# Shaping a nanobody against a DUF1349 domain

Our target is a DUF1349 domain-containing protein from Planctomycetia: MSKPQRGGEPLELVGGPLGDLAFQWAGDRYHHQWRFAEQRASVSLLSVESDSETLWPLSPPLQQIHRQSFGDGREVIFGVGMAGRGHWSATFTLVPELKCWIVELACRAAVEPQDLVSTYRLQGQWTAAEEGAFRCDRGPSPLCVEAIGPGSTAELQADLLTIRPQQTAATATTQWAFRLRA

Our starting binder is this nanobody: EVQLVESGGGLVQPGGSLTLSCAASGFTIRDYKTAWYRQAPGKKRELVAGIYLVDITFYMDSVKGRFTISRDNAKNSVYLQMNSLRAEDTAVYYCATVDLFSPEYINGEGDVDLWGQGTLVTVSS

Every structure and binding effect we discuss is computed, and nothing has been measured. Residues are numbered sequentially along each chain, without an antibody numbering scheme.

Let's begin with the site, which lies mostly on the target's strands. It offers nonpolar side chains such as Phe70, Val76, Phe78 and Ile102, polar ones such as His66, Gln68 and Gln175, and the charges of Glu104 and Arg108. The nanobody meets it mainly through two binding loops, CDR2 and CDR3. We compare each mutant with the best design so far, which we call the template.

## p.Phe58Met and p.Ser102Leu

We start with p.Phe58Met in CDR2 and p.Ser102Leu in CDR3, and computed binding goes down. In the template, Phe58 rests against target Phe70, while Ser102 only grazes target Phe78. The mutant cannot be placed reliably on the target. Losing an aromatic pairing may matter, but we cannot separate the two replacements, and neither is kept.

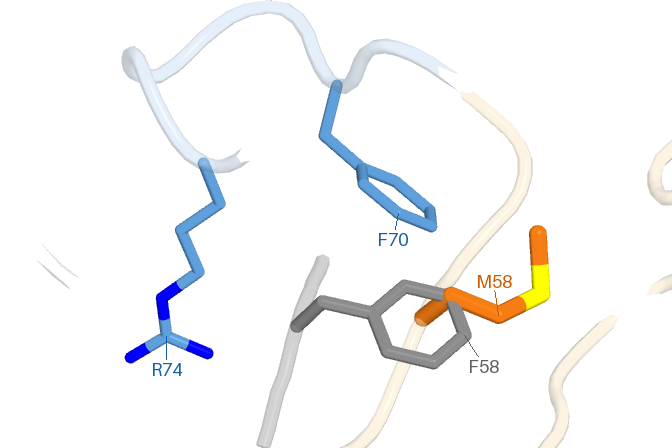
Here is p.Phe58Met, with the old side chain gray, the new one orange, and target Phe70 and Arg74 blue. Only one of the repeated predictions is pictured each time, with dashes for its possible hydrogen bonds; the text follows the consensus of the predictions, so the two can differ.

## p.Tyr105His

The CDR3 mutant p.Tyr105His is superior by the score and becomes the template. Tyrosine lies against target Gln68 and Phe78, whereas histidine meets target Phe70. Perhaps the smaller ring is easier to accommodate here.

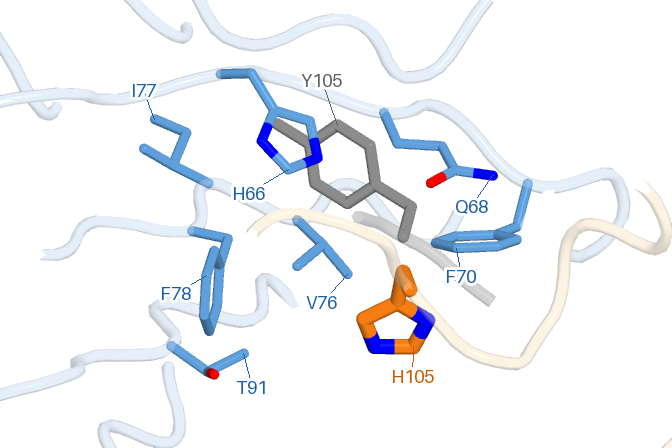
We see p.Tyr105His among target residues including His66, Gln68, Phe70 and Phe78.

## p.Leu100Trp and p.Asp111Tyr

With p.Leu100Trp and p.Asp111Tyr together in CDR3, computed binding falls. The binder's Leu100 makes a backbone hydrogen bond to target Ser89 and leans on target Gln175, while its Asp111 has no lasting partner. No trustworthy pose emerges for the mutant. Tryptophan could crowd that backbone bond, though the tyrosine may also contribute. The template stands.

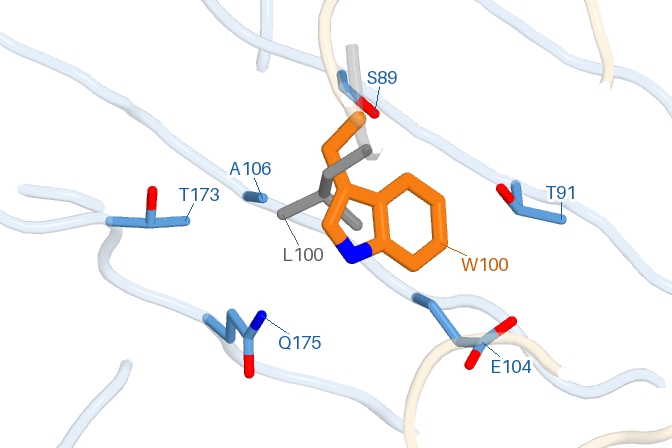
This view shows p.Leu100Trp near target Ser89, Thr91 and Gln175.

## p.Val54Ile and p.Glu104Gly

Now combine p.Val54Ile in CDR2 with p.Glu104Gly in CDR3, and computed binding goes up. Both carry forward. Take care here, because the target has its own Glu104.

In the current template, Val54 only brushes target Ala177. Isoleucine sits against target Glu104 and makes a backbone hydrogen bond to it. Binder position 104 has no steady contact before or after. Elsewhere, binder Pro103 trades target Phe78 for Gln64, binder His105 gains target His66, and binder Leu53 loses its backbone bond to target Glu104. Isoleucine may fill space better, or glycine may let CDR3 settle differently; we cannot credit either alone.

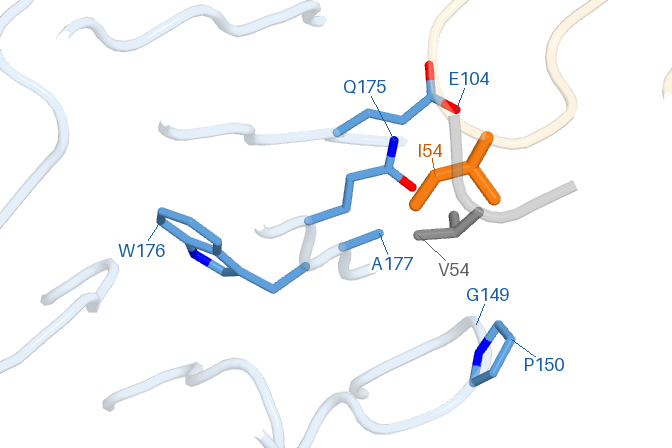
Target Glu104, Gln175 and Ala177 appear around p.Val54Ile.

## p.His105Ile

Back in CDR3, p.His105Ile raises computed binding and gives us a new template. By this point, histidine touches target His66 and hydrogen-bonds to it. Isoleucine gives that up and lies against target Gln68. Binder Tyr52 gains a hydrogen bond to that glutamine, while binder Asn107 stops resting on it.

So a design can lose a hydrogen bond and still improve. Across tyrosine, histidine and isoleucine, a reasonable inference is that fit matters more here than a ring or a polar group.

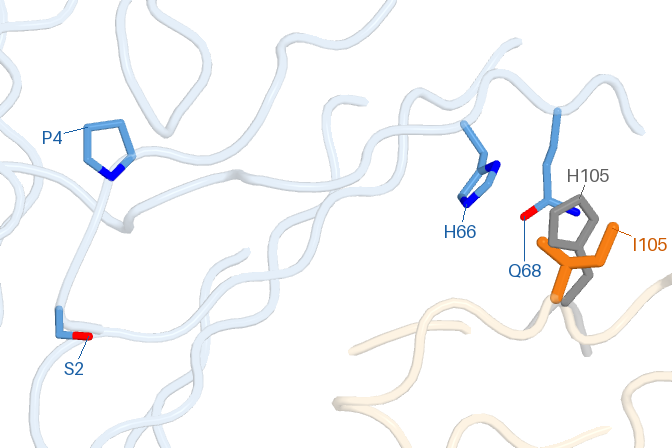
The replacement p.His105Ile is drawn with target Ser2, Pro4, His66 and Gln68.

## p.Ile106Phe

One residue along, p.Ile106Phe is superior by the score, and we keep it. Isoleucine has no persistent target contact, but phenylalanine makes a backbone hydrogen bond to target Gln68. Binder Ile105 also reaches target Phe78, while binder Asn107 loses its hydrogen bond to Gln68. Since the new bond uses the backbone, the ring probably helps indirectly, by influencing the loop's shape.

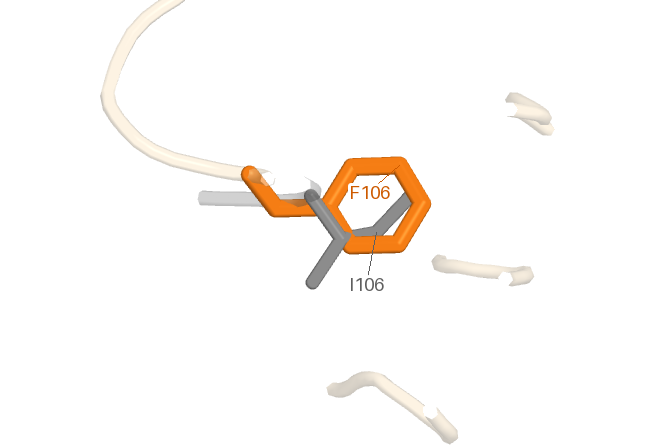
Here p.Ile106Phe appears with no target residue close enough to draw.

## p.Asn107Gln

Computed binding holds about level with p.Asn107Gln, so the template keeps asparagine. This CDR3 residue skims target Ser2 and Gln68, and glutamine skims only Gln68. Lengthening the amide side chain seems to add little at such a marginal contact.

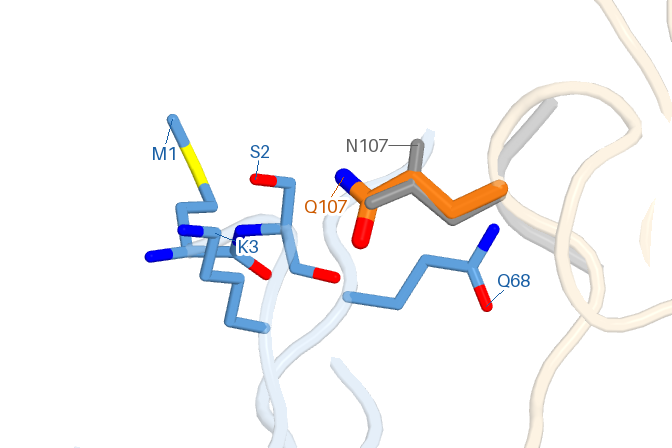
We see p.Asn107Gln beside target Met1, Ser2, Lys3 and Gln68.

## p.Asp31Arg

Over in CDR1, p.Asp31Arg sends computed binding sharply down and is set aside. Aspartate hydrogen-bonds to Thr173 in a target loop, and the arginine mutant has no dependable pose. We have exchanged a short, negative hydrogen-bond acceptor for a long, positive donor. That plausibly breaks the bond, and nearby target Arg108 may add repulsion.

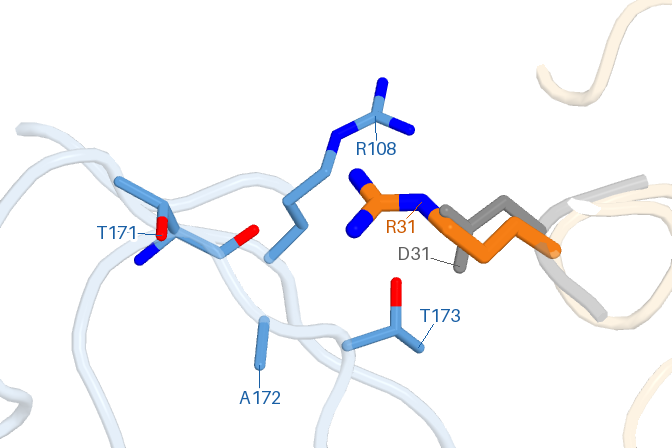
Laid onto the template's pose, p.Asp31Arg is shown with target Arg108, Thr171, Ala172 and Thr173.

## p.Phe101Leu

The CDR3 mutant p.Phe101Leu is far inferior by the score. Phenylalanine nestles among target His87, Trp88, Ser89, Ala106, Cys107, Arg108 and Thr173. Leucine occupies the same pocket but no longer reaches Cys107 or Thr173. Binder Leu53 also loses target Ser89 and Ala90, and binder Arg30's hydrogen bond to target Gln175 becomes a backbone one. Being hydrophobic is apparently insufficient where a broad, flat ring fits. Phenylalanine stays.

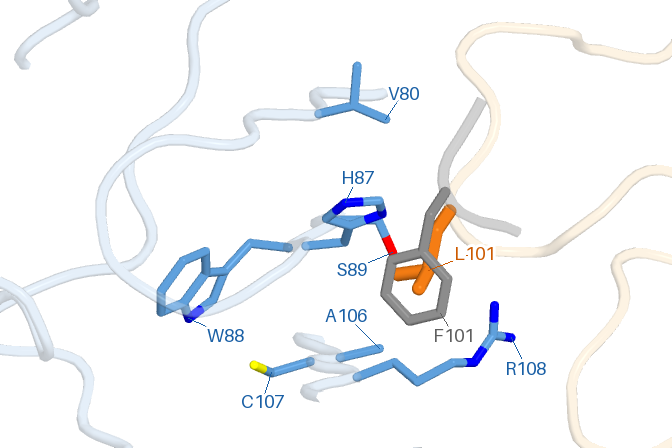
Target His87, Trp88, Ser89, Cys107 and Arg108 surround p.Phe101Leu.

## p.Asp111Glu

With p.Asp111Glu in CDR3, computed binding is essentially unchanged, and we retain the template. Neither acid engages the target steadily, and the charge is preserved, which probably explains the indifference.

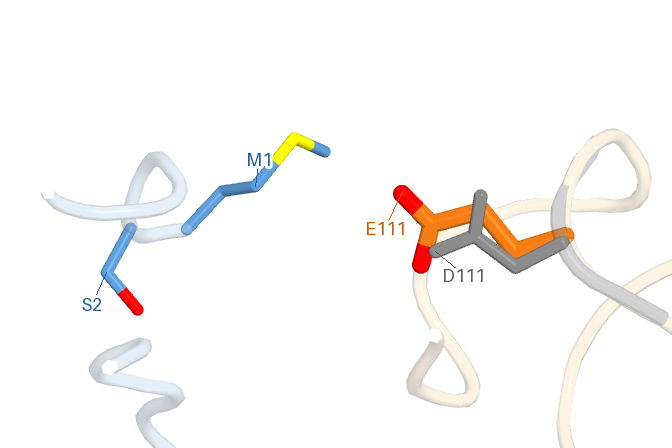
This close-up shows p.Asp111Glu with target Met1 and Ser2.

## p.Phe58Val

Computed binding drops with p.Phe58Val in CDR2, so we leave it behind. In this template, the ring spans target Phe70, Arg74 and Val76, whereas valine reaches only Phe70. This time position 58 changes alone, and the result suggests that the patch rewards a side chain large enough to cover it.

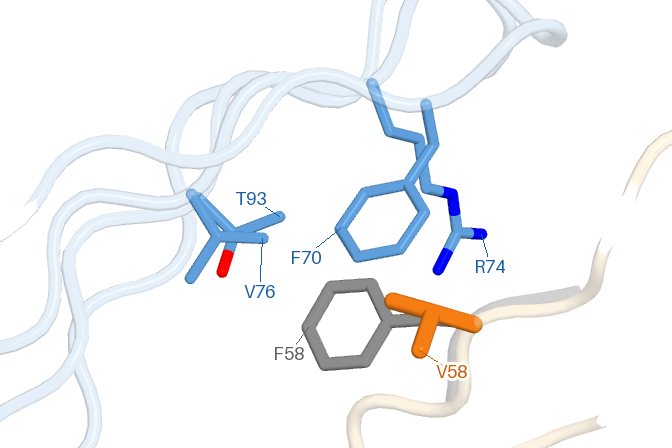
Here p.Phe58Val faces target Phe70, Arg74, Val76 and Thr93.

## p.Ser102Asp

By the score, p.Ser102Asp in CDR3 roughly ties with the template and is not adopted. Both serine and aspartate make only glancing contact with target Phe78 and Val80. Burying a charge against those nonpolar residues should be costly, so this side chain probably stays fairly exposed.

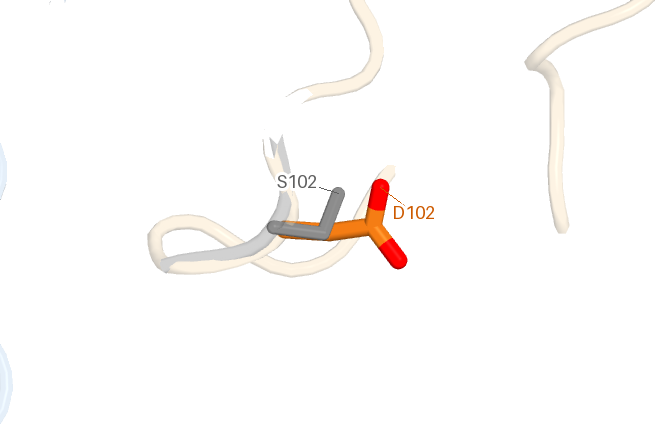
The replacement p.Ser102Asp is shown with no target residue within drawing distance.

## p.Phe101Gln

Returning to CDR3 position 101, p.Phe101Gln lowers computed binding steeply and is dropped. Where phenylalanine fills the pocket around target Trp88 and Arg108, glutamine leaves us without a credible pose to inspect. Both a polar and an aliphatic substitute fare badly, which strengthens the case for the ring's size and shape.

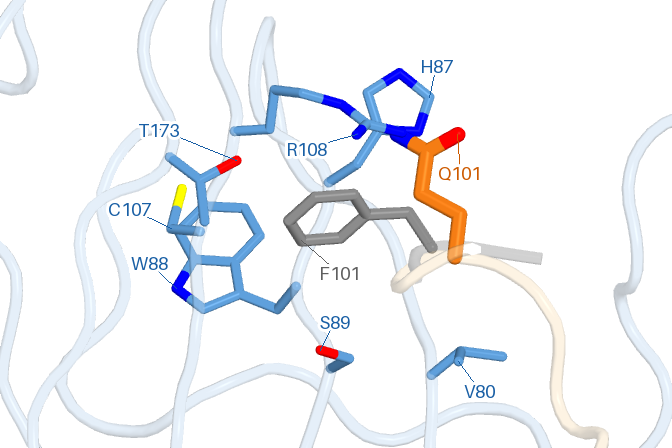
We see p.Phe101Gln with target His87, Trp88, Cys107, Arg108 and Thr173.

## p.Ile54His

In CDR2, p.Ile54His is inferior by the score, and isoleucine remains. Both residues touch target Glu104 and Gln175. Histidine adds a hydrogen bond to Gln175, but binder positions 54, 55 and 56 all lose their backbone bonds to target Glu104. That loss seems to outweigh both the new bond and the relief of a like-charge approach between binder Asp55 and the same glutamate.

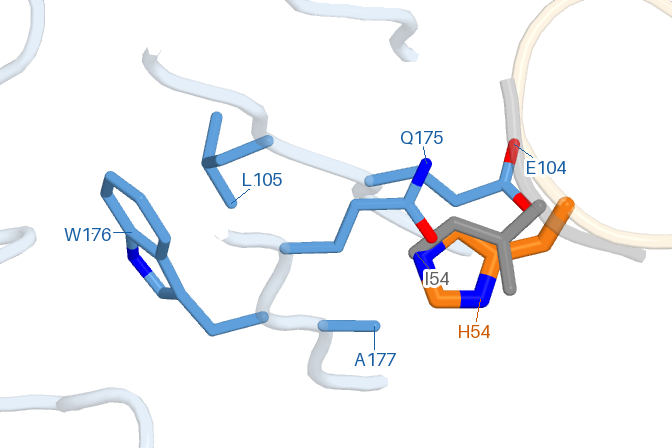
Target Glu104, Leu105, Gln175, Trp176 and Ala177 frame p.Ile54His.

## p.Ile56Thr and p.Phe106Val

Pair p.Ile56Thr in CDR2 with p.Phe106Val in CDR3, and computed binding goes far down. Binder Ile56 lies against target Thr93, Ile102 and Glu104, with a backbone bond to the glutamate; threonine offers just a hydrogen bond to that residue. At binder position 106, valine loses the backbone bond to target Gln68.

Binder Asn107 now touches Gln68, but binder Arg30 loses its bond to the backbone of target Thr173, and binder Lys33 leaves target Phe78. With losses at both replaced positions, we cannot apportion the damage. Neither replacement is kept.

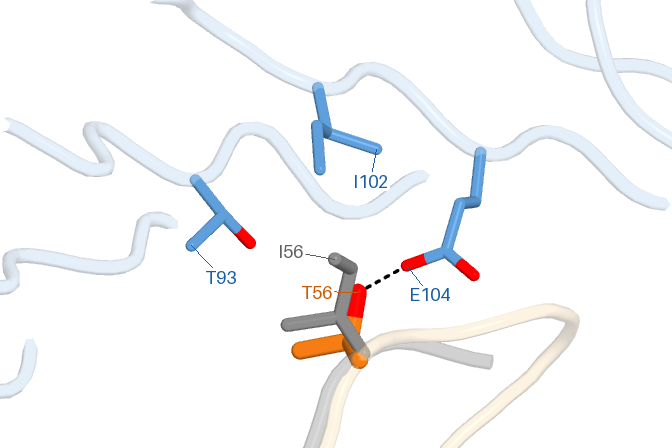
This view places p.Ile56Thr beside target Thr93, Ile102 and Glu104.

## p.Val54Ile, p.Glu104Gly, p.Tyr105Ile and p.Ile106Phe together

The best design of the series carries these four replacements. It is far superior to the start by the score, and its interface is predicted with confidence.

Here is its sequence: EVQLVESGGGLVQPGGSLTLSCAASGFTIRDYKTAWYRQAPGKKRELVAGIYLIDITFYMDSVKGRFTISRDNAKNSVYLQMNSLRAEDTAVYYCATVDLFSPGIFNGEGDVDLWGQGTLVTVSS

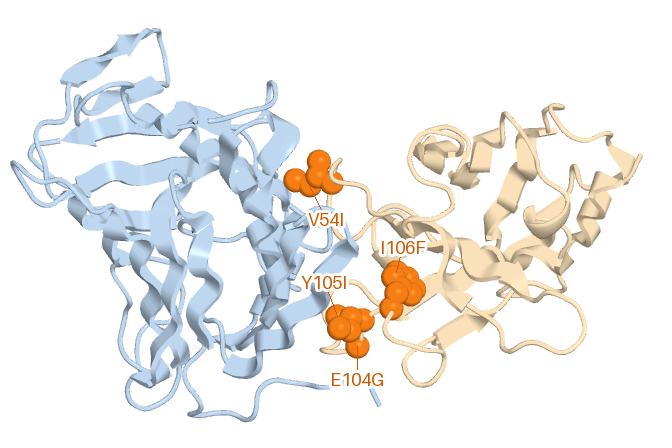
The whole complex shows the target in pale blue, the binder in pale orange, and side chains that differ from the start as orange spheres.

So what does this target want? The predictions favor an aromatic ring at binder position 101, in the pocket by target Trp88 and Arg108, and another at 58, across target Phe70, Arg74 and Val76. In CDR2 they favor branched nonpolar residues at 54 and probably 56, with backbone bonds to target Glu104. In CDR3 they favor isoleucine at 105, against target His66 and Phe78, and phenylalanine at 106, whose backbone meets target Gln68. In CDR1 they prefer aspartate to arginine at 31, beside target Thr173.

The modelled interface also rests on binder Tyr52, Leu53 and Leu100, and on salt bridges from binder Asp99 to target Arg108 and binder Lys64 to target Asp72, though none is tested alone. Modest polar replacements at binder positions 102, 107 and 111 make little predicted difference. What the predictions warn against is shrinking the aromatic anchors, reversing the charge at 31, or gaining a side-chain hydrogen bond at the expense of CDR2's backbone bonds.